Target, the UPF0102 protein U91I_00850 from Pseudomonadota (possibly one domain of it): MTRKRRAAETRGRAAELIAALWLTLKGYRVLGQRLRTPFGEVDLAAWKQGVLVIVEVKARKTYDAGAYAVHPQAQQRIGRAAEVLAGRWRLNSAPIRFDLIVVGAGLLPKHERAAWMIEPRR

Starting design, a 64-residue minibinder: MDIEEYVEYALKEFGVDPKAAAKFQKKLRKFLRALDNGELTDERVQRRKARSLISELRRLLDEA

Predicted structure:
């Protein structure tokens, strides 16, 4: 693996660790990280007050509001993955929320709750 | 895997000095126990402590 590829993987892993800890310190229960499903990988899944939270993590040097939008096709993929995870944990009756966390733009991670919603089609 | 185990595993994988990692883990455990026990009732104190932990984690990862 090249030095550049290893550095990028390291930054991504660091951001996910920081995001997971930040969620925990805010009272979330992190259920898992880098969770594989038939519809792809989910960065983080967490639980708080009866809500299953699926989290996308972005590692960035600067925060740029709106610049981290998740494309509609990715939203649908993550939505399907979230349903698989809900079934895996027997949480099918719980509401699912999709959050975004941006790490590295400042001292603290930026946590956008309900960053998108699942659409019927795209 | 709970957050304490995940952080411990990750700090080893990042090559953080074992002594520094153990010191951080001790601080993290103390915070989590206080949170679970309801001892962190002052939101300003909780926020300050959480910020300190995140700042320290970022420093450890940068140094590794």
């Amino acid at each position: 693996m090249t030095r550049k590829r290893r550095a990028a993987e390291t930054r991504g892993r660091a951001a996910e660790l920081i995001a997971a800890l930040w969620l925990t310190l805010k009272g979330y229960r992190v259920l898992g990280q880098r969770l594989r499903t038939p519809f792809g990988e989910v960065d983080l899944a967490a639980w708080k007050q009866g809500v299953l939270v699926i989290v996308e993590v972005k590692a960035r040097k600067t925060y740029d509001a709106g610049a981290y939008a998740v494309h509609p096709q990715a939203q649908q993929r993550i939505g399907r993955a979230a349903e698989v995870l809900a079934g895996r944990w027997r949480l099918n009756s719980a509401p699912i929320r999709f959050d975004l966390i941006v790490v590295g733009a400042g001292l603290l991670p930026k946590h956008e709750r309900a960053a998108w919603m699942i659409e019927p089609r795209r | 895997m709970d957050i304490e185990e995940y952080v411990e595993y990750a700090l080893k994988e990042f090559g953080v000095d074992p002594k520094a990692a153990a010191k951080f883990q001790k601080k993290l455990r103390k915070f989590l126990r206080a949170l679970d026990n309801g001892e962190l009732t002052d939101e300003r104190v909780q926020r300050r402590k959480a910020r300190s932990l995140i700042s320290e984690l970022r420093r450890l990862l940068d140094e590794a």

The site centred on a target helix displaying a hydrophobic stripe of Leu17, Ile18, Leu21, Trp22 and Leu25, flanked by a strand carrying Gln33 and a loop carrying Leu107 and Leu108. All three binder helices contributed contacts. The structures and outcomes here were computed rather than measured, so experiments might tell a different story.

## Isoleucine 3 to leucine

Ile3, in the binder's first helix, lay against target Ala20, Leu21 and Thr24. Changing it to leucine made a looser predicted binder than the starting design, which remained the running best. The variant could not be placed reliably, but since the two residues are isomers, shape probably mattered.

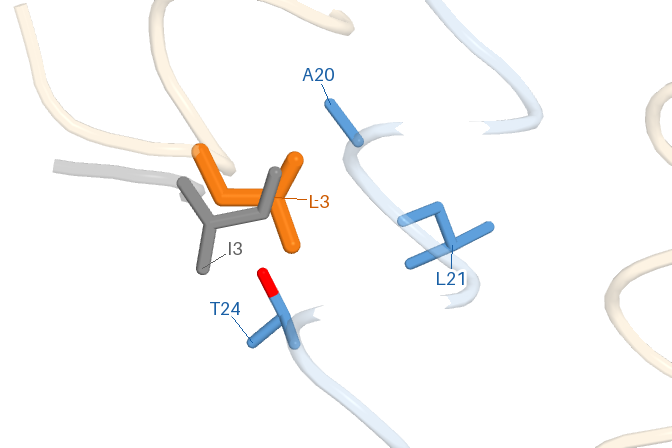
Isoleucine 3 (gray) to leucine (orange), with target Ala20, Leu21 and Thr24 (blue). Only one of the repeated predictions is pictured each time, with dashes for its possible hydrogen bonds; the text follows the consensus of the predictions, so the two can differ.

## Phenylalanine 14 to tryptophan

Further along that helix, Phe14 covered target Thr10, Arg13 and Ala14. With tryptophan there, the complex was predicted to form less readily. No dependable structure emerged; the larger indole may have fitted poorly against the target helix.

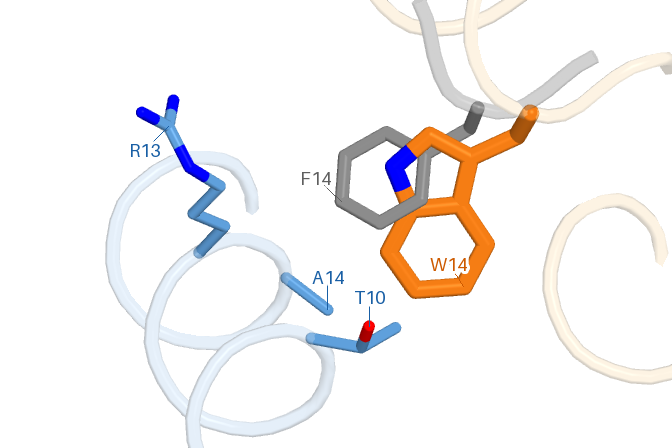
Phenylalanine 14 to tryptophan, with target Thr10, Arg13 and Ala14.

## Leucine 28 to glutamate

Leu28, in the binder's second helix, touched target Leu21. When it became glutamate, predicted binding went down and the binder's placement became uncertain. Burying a carboxylate against a leucine would cost it water and offer no polar partner in return.

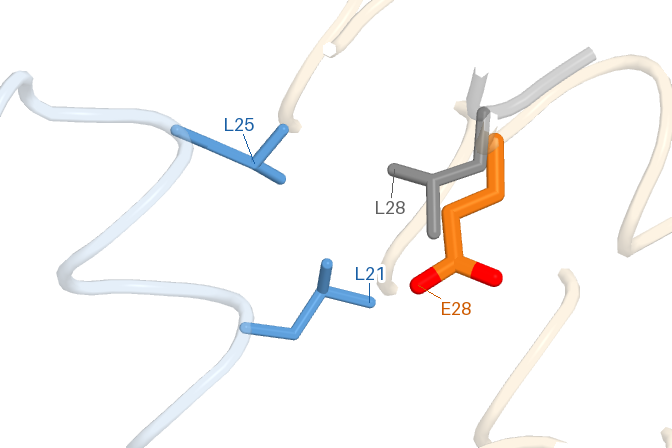
Leucine 28 to glutamate, with target Leu21 and Leu25.

## Glutamine 46 to arginine

Gln46, in the binder's third helix, only grazed target Leu25. The prediction for arginine: probably a better binder, and this variant became the running best. Arginine made the same marginal contact, so the contacts did not explain the gain.

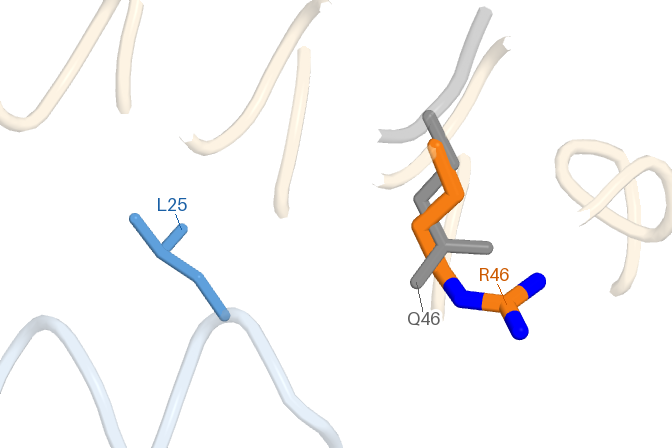
Glutamine 46 to arginine, with target Leu25.

## Arginine 46 to tyrosine

The new Arg46, at the fringe of target Leu25, was next changed to tyrosine. This gave a looser predicted binder, so arginine stayed. The binder shifted, with Tyr46 lying against target Arg13 and hydrogen bonding to its backbone and to Glu16. Binder Phe24 and Ala50 lost target Leu21 and Leu25 respectively, and binder Arg58 lost a hydrogen bond to the target's Gly104 backbone. Those losses apparently outweighed the new bonds.

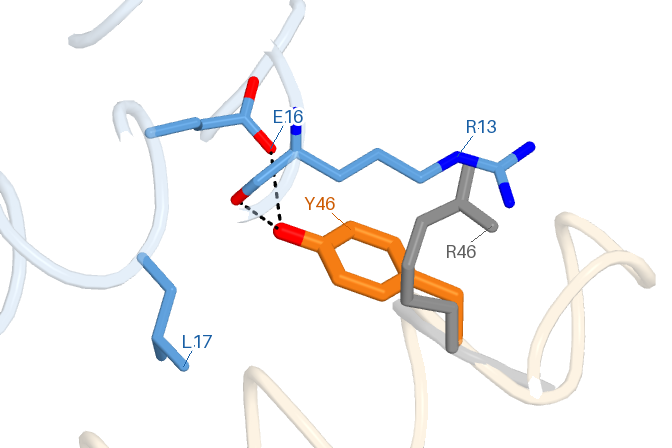
Arginine 46 to tyrosine, with the old binder laid onto the new pose, beside target Arg13, Glu16 and Leu17.

## Isoleucine 54 to alanine

Ile54, in the binder's third helix, nestled among target Leu21, Trp22, Leu25 and Leu108. Once it was trimmed to alanine, the complex was expected to form far less readily. No reliable arrangement was found, and a lone methyl presumably could not fill the space between the target's helix and loop.

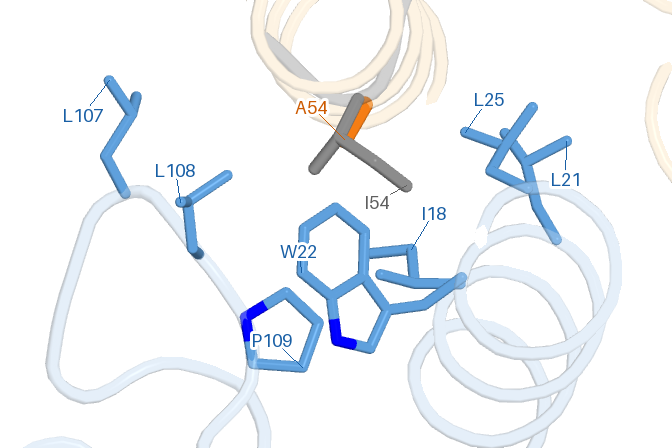
Isoleucine 54 to alanine, with target residues including Leu21, Trp22, Leu25 and Leu108.

## Phenylalanine 14 to glutamine

This variant put glutamine where binder Phe14 met target Thr10, Arg13 and Ala14. Predicted binding fell sharply, leaving no trustworthy pose. Taken with the tryptophan result, this suggested a need for a hydrophobic group of about phenylalanine's size.

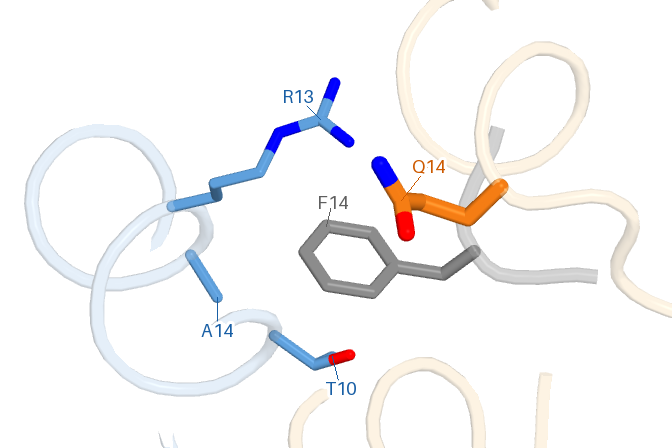
Phenylalanine 14 to glutamine, with target Thr10, Arg13 and Ala14.

## Methionine 1 to phenylalanine

Met1, at the binder's amino terminus, just brushed target Gln33. Phenylalanine was predicted to make a far better binder and joined Arg46 in the running best. Its ring lay along target Val30, Leu31, Gly32 and Gln33, probably turning a loose end into an anchor on the strand. Binder Arg46 also gained a hydrogen bond to the target's Leu25 backbone, and binder Arg58 reached target Ile18, while binder Val7 drew back from target Leu17.

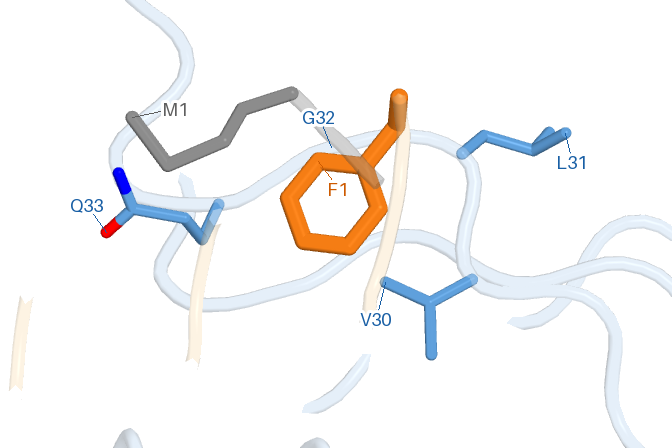
Methionine 1 to phenylalanine, with target Val30, Leu31, Gly32 and Gln33.

## Isoleucine 3 to glutamine

Binder Ile3, still against target Ala20, Leu21 and Thr24, was changed to glutamine. The modelled binder was far looser than the running best. Gln3 touched target Thr24 and Val30, and binder Leu32 picked up Thr24, but binder Phe1 lost target Gly32 and Gln33, and binder Tyr6 lost target Ala20. The polar amide seemed to abandon the hydrophobic patch and unsettle its neighbours.

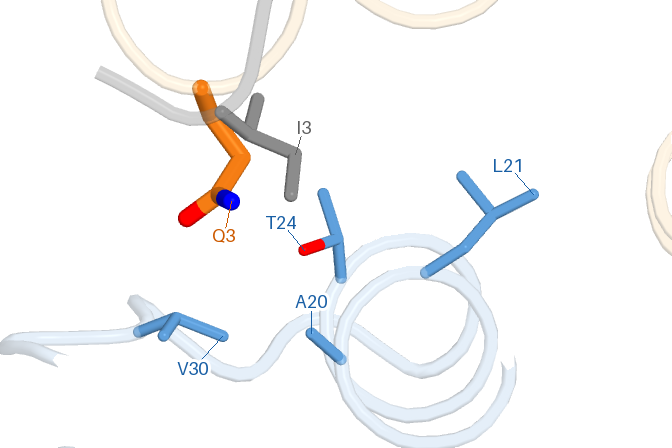
Isoleucine 3 to glutamine, with target Ala20, Leu21, Thr24 and Val30.

## Isoleucine 54 to methionine

Here methionine replaced binder Ile54 among target Leu21, Trp22, Leu25 and Leu108. The complex was predicted to form more readily, and the change was carried forward. Met54 kept all four partners and added target Pro109, so its longer, flexible chain probably filled the pocket better. Elsewhere, binder Phe14 gained target Leu17, although binder Ile3 lost target Leu21 and binder Leu57 lost both of those leucines.

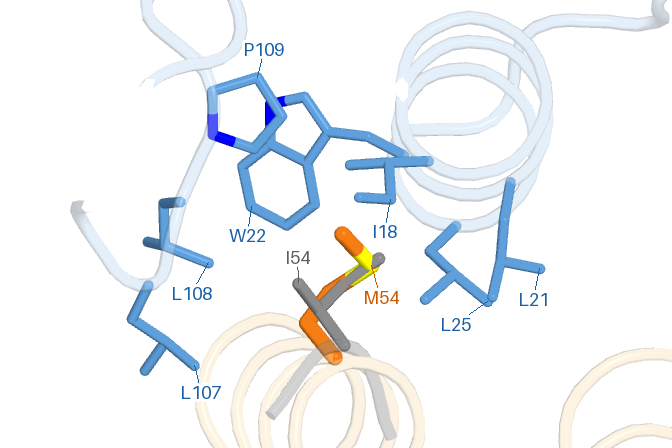
Isoleucine 54 to methionine, with target residues including Leu21, Trp22, Leu25, Leu108 and Pro109.

## Arginine 58 to isoleucine

Arg58, in the binder's third helix, touched target Ile18 and hydrogen bonded to the backbone of Gly104, Gly106 and Leu107. With isoleucine, predicted binding stayed about flat, and arginine was retained. Ile58 rested on target Ile18 and Gly106 without those bonds, while nearby contacts reshuffled. Exposed hydrogen bonds compete with water, which may be why nonpolar packing could substitute.

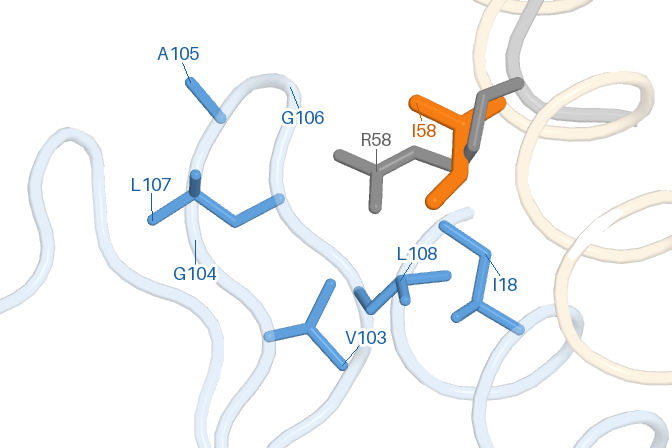
Arginine 58 to isoleucine, with target Ile18 and Val103 through Leu108.

## Isoleucine 3 to histidine

Binder Ile3 now contacted target Ala20 and Thr24. The prediction for histidine: probably a far worse binder, with no well-defined placement. A flat, polar ring was presumably a poor match for a spot where even leucine had fallen short.

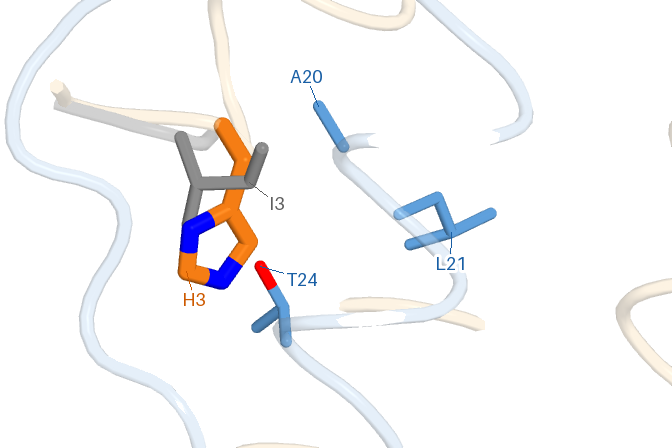
Isoleucine 3 to histidine, with target Ala20, Leu21 and Thr24.

## Phenylalanine 24 to glutamine

Phe24, in the binder's second helix, leaned on target Leu21. Glutamine made a far looser predicted binder that could not be positioned with confidence. Losing the ring probably removed hydrophobic cover from that leucine, and may also have weakened the binder's own core.

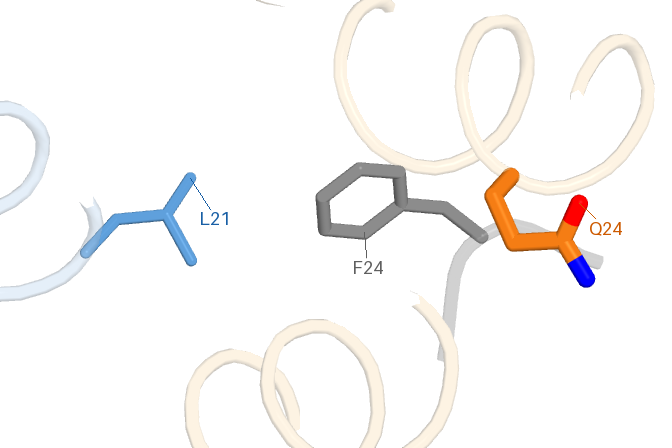
Phenylalanine 24 to glutamine, with target Leu21.

## Leucine 32 to arginine

Leu32, in the same binder helix, scarcely reached target Thr24. After the change to arginine, the complex was expected to form about as readily, and leucine stayed. Arg32 was equally peripheral, so its charge could probably remain in water. Elsewhere, contacts were gained with target Leu17 and Leu21 and lost with Leu107.

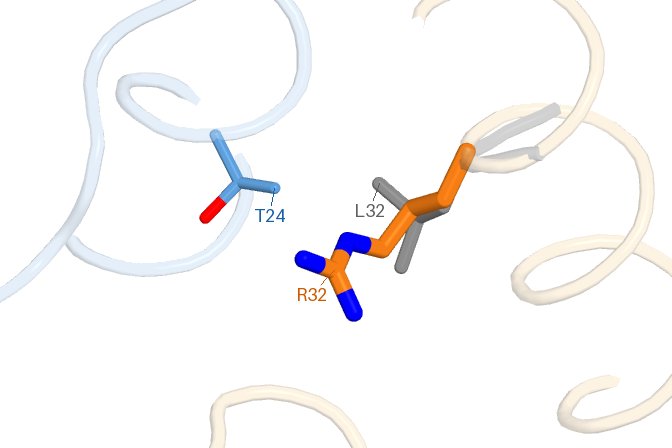
Leucine 32 to arginine, with target Thr24.

## Leucine 53 to methionine

Leu53, in the binder's third helix, sat against target Leu25. With methionine, computed binding held roughly level, leaving the running best unchanged. Met53 kept that contact and binder Leu57 regained target Leu21; either hydrophobic side chain seemed adequate.

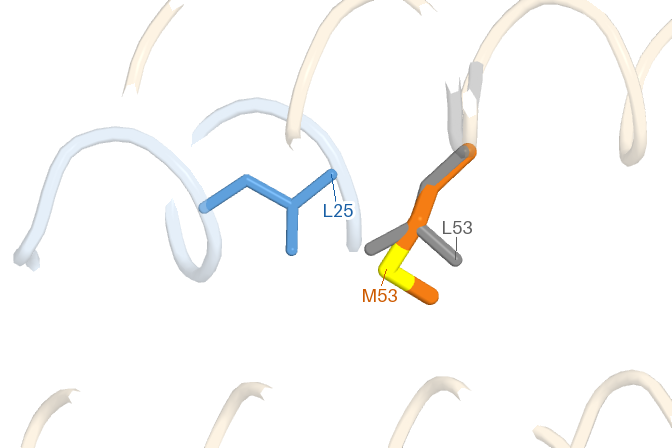
Leucine 53 to methionine, with target Leu25.

## Valine 7 to aspartate

Val7, in the binder's first helix, made only glancing contact with target Leu17 and Leu21. Aspartate was predicted to give a far worse binder, and the resulting pose was unreliable. Lost contact alone hardly explained this. More likely, a charge beside the hydrophobic stripe was costly, or aspartate destabilized the binder's helix.

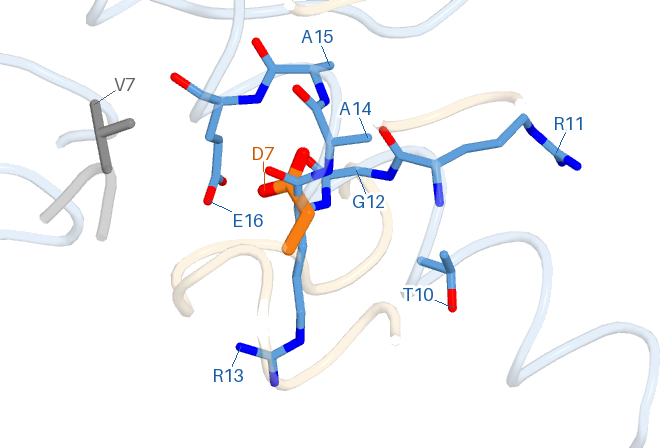
Valine 7 to aspartate, with the variant laid onto the earlier design's pose, beside target Thr10 through Glu16.

## The best design and what the target wants

The best design combined methionine 1 to phenylalanine, glutamine 46 to arginine and isoleucine 54 to methionine. It was predicted to bind far better than the start, through a confidently modelled interface.

Final design: FDIEEYVEYALKEFGVDPKAAAKFQKKLRKFLRALDNGELTDERVRRRKARSLMSELRRLLDEA

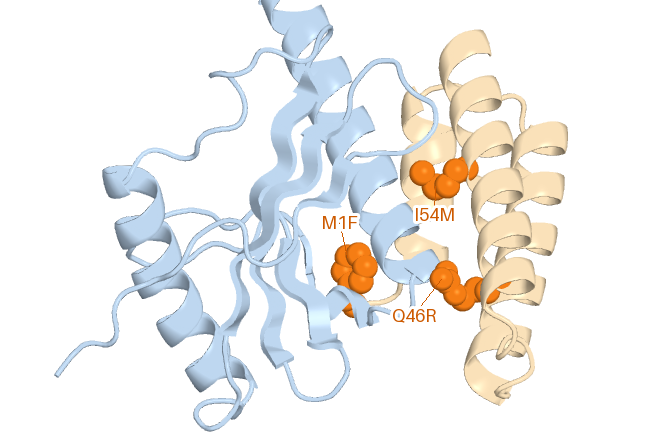
The final complex, with the target pale blue, the binder pale orange and the changed side chains as orange spheres.

The predictions favored hydrophobic cover over the target helix, extended onto the strand and loop beside it. In the binder, that meant phenylalanine at position 1 for the strand, isoleucine at 3, phenylalanines at 14 and 24, leucine at 28, and a long nonpolar side chain at 54, where methionine did best. Arginine was preferred at 46 for unclear reasons, while 32, 53 and 58 each tolerated the one alternative tried.

They disfavored polar or charged replacements at binder positions 3, 7, 14, 24 and 28, and a small side chain at 54. Leucine at 3 and tryptophan at 14 also fell short, suggesting that this target wanted side chains of the right shape as well as hydrophobic ones.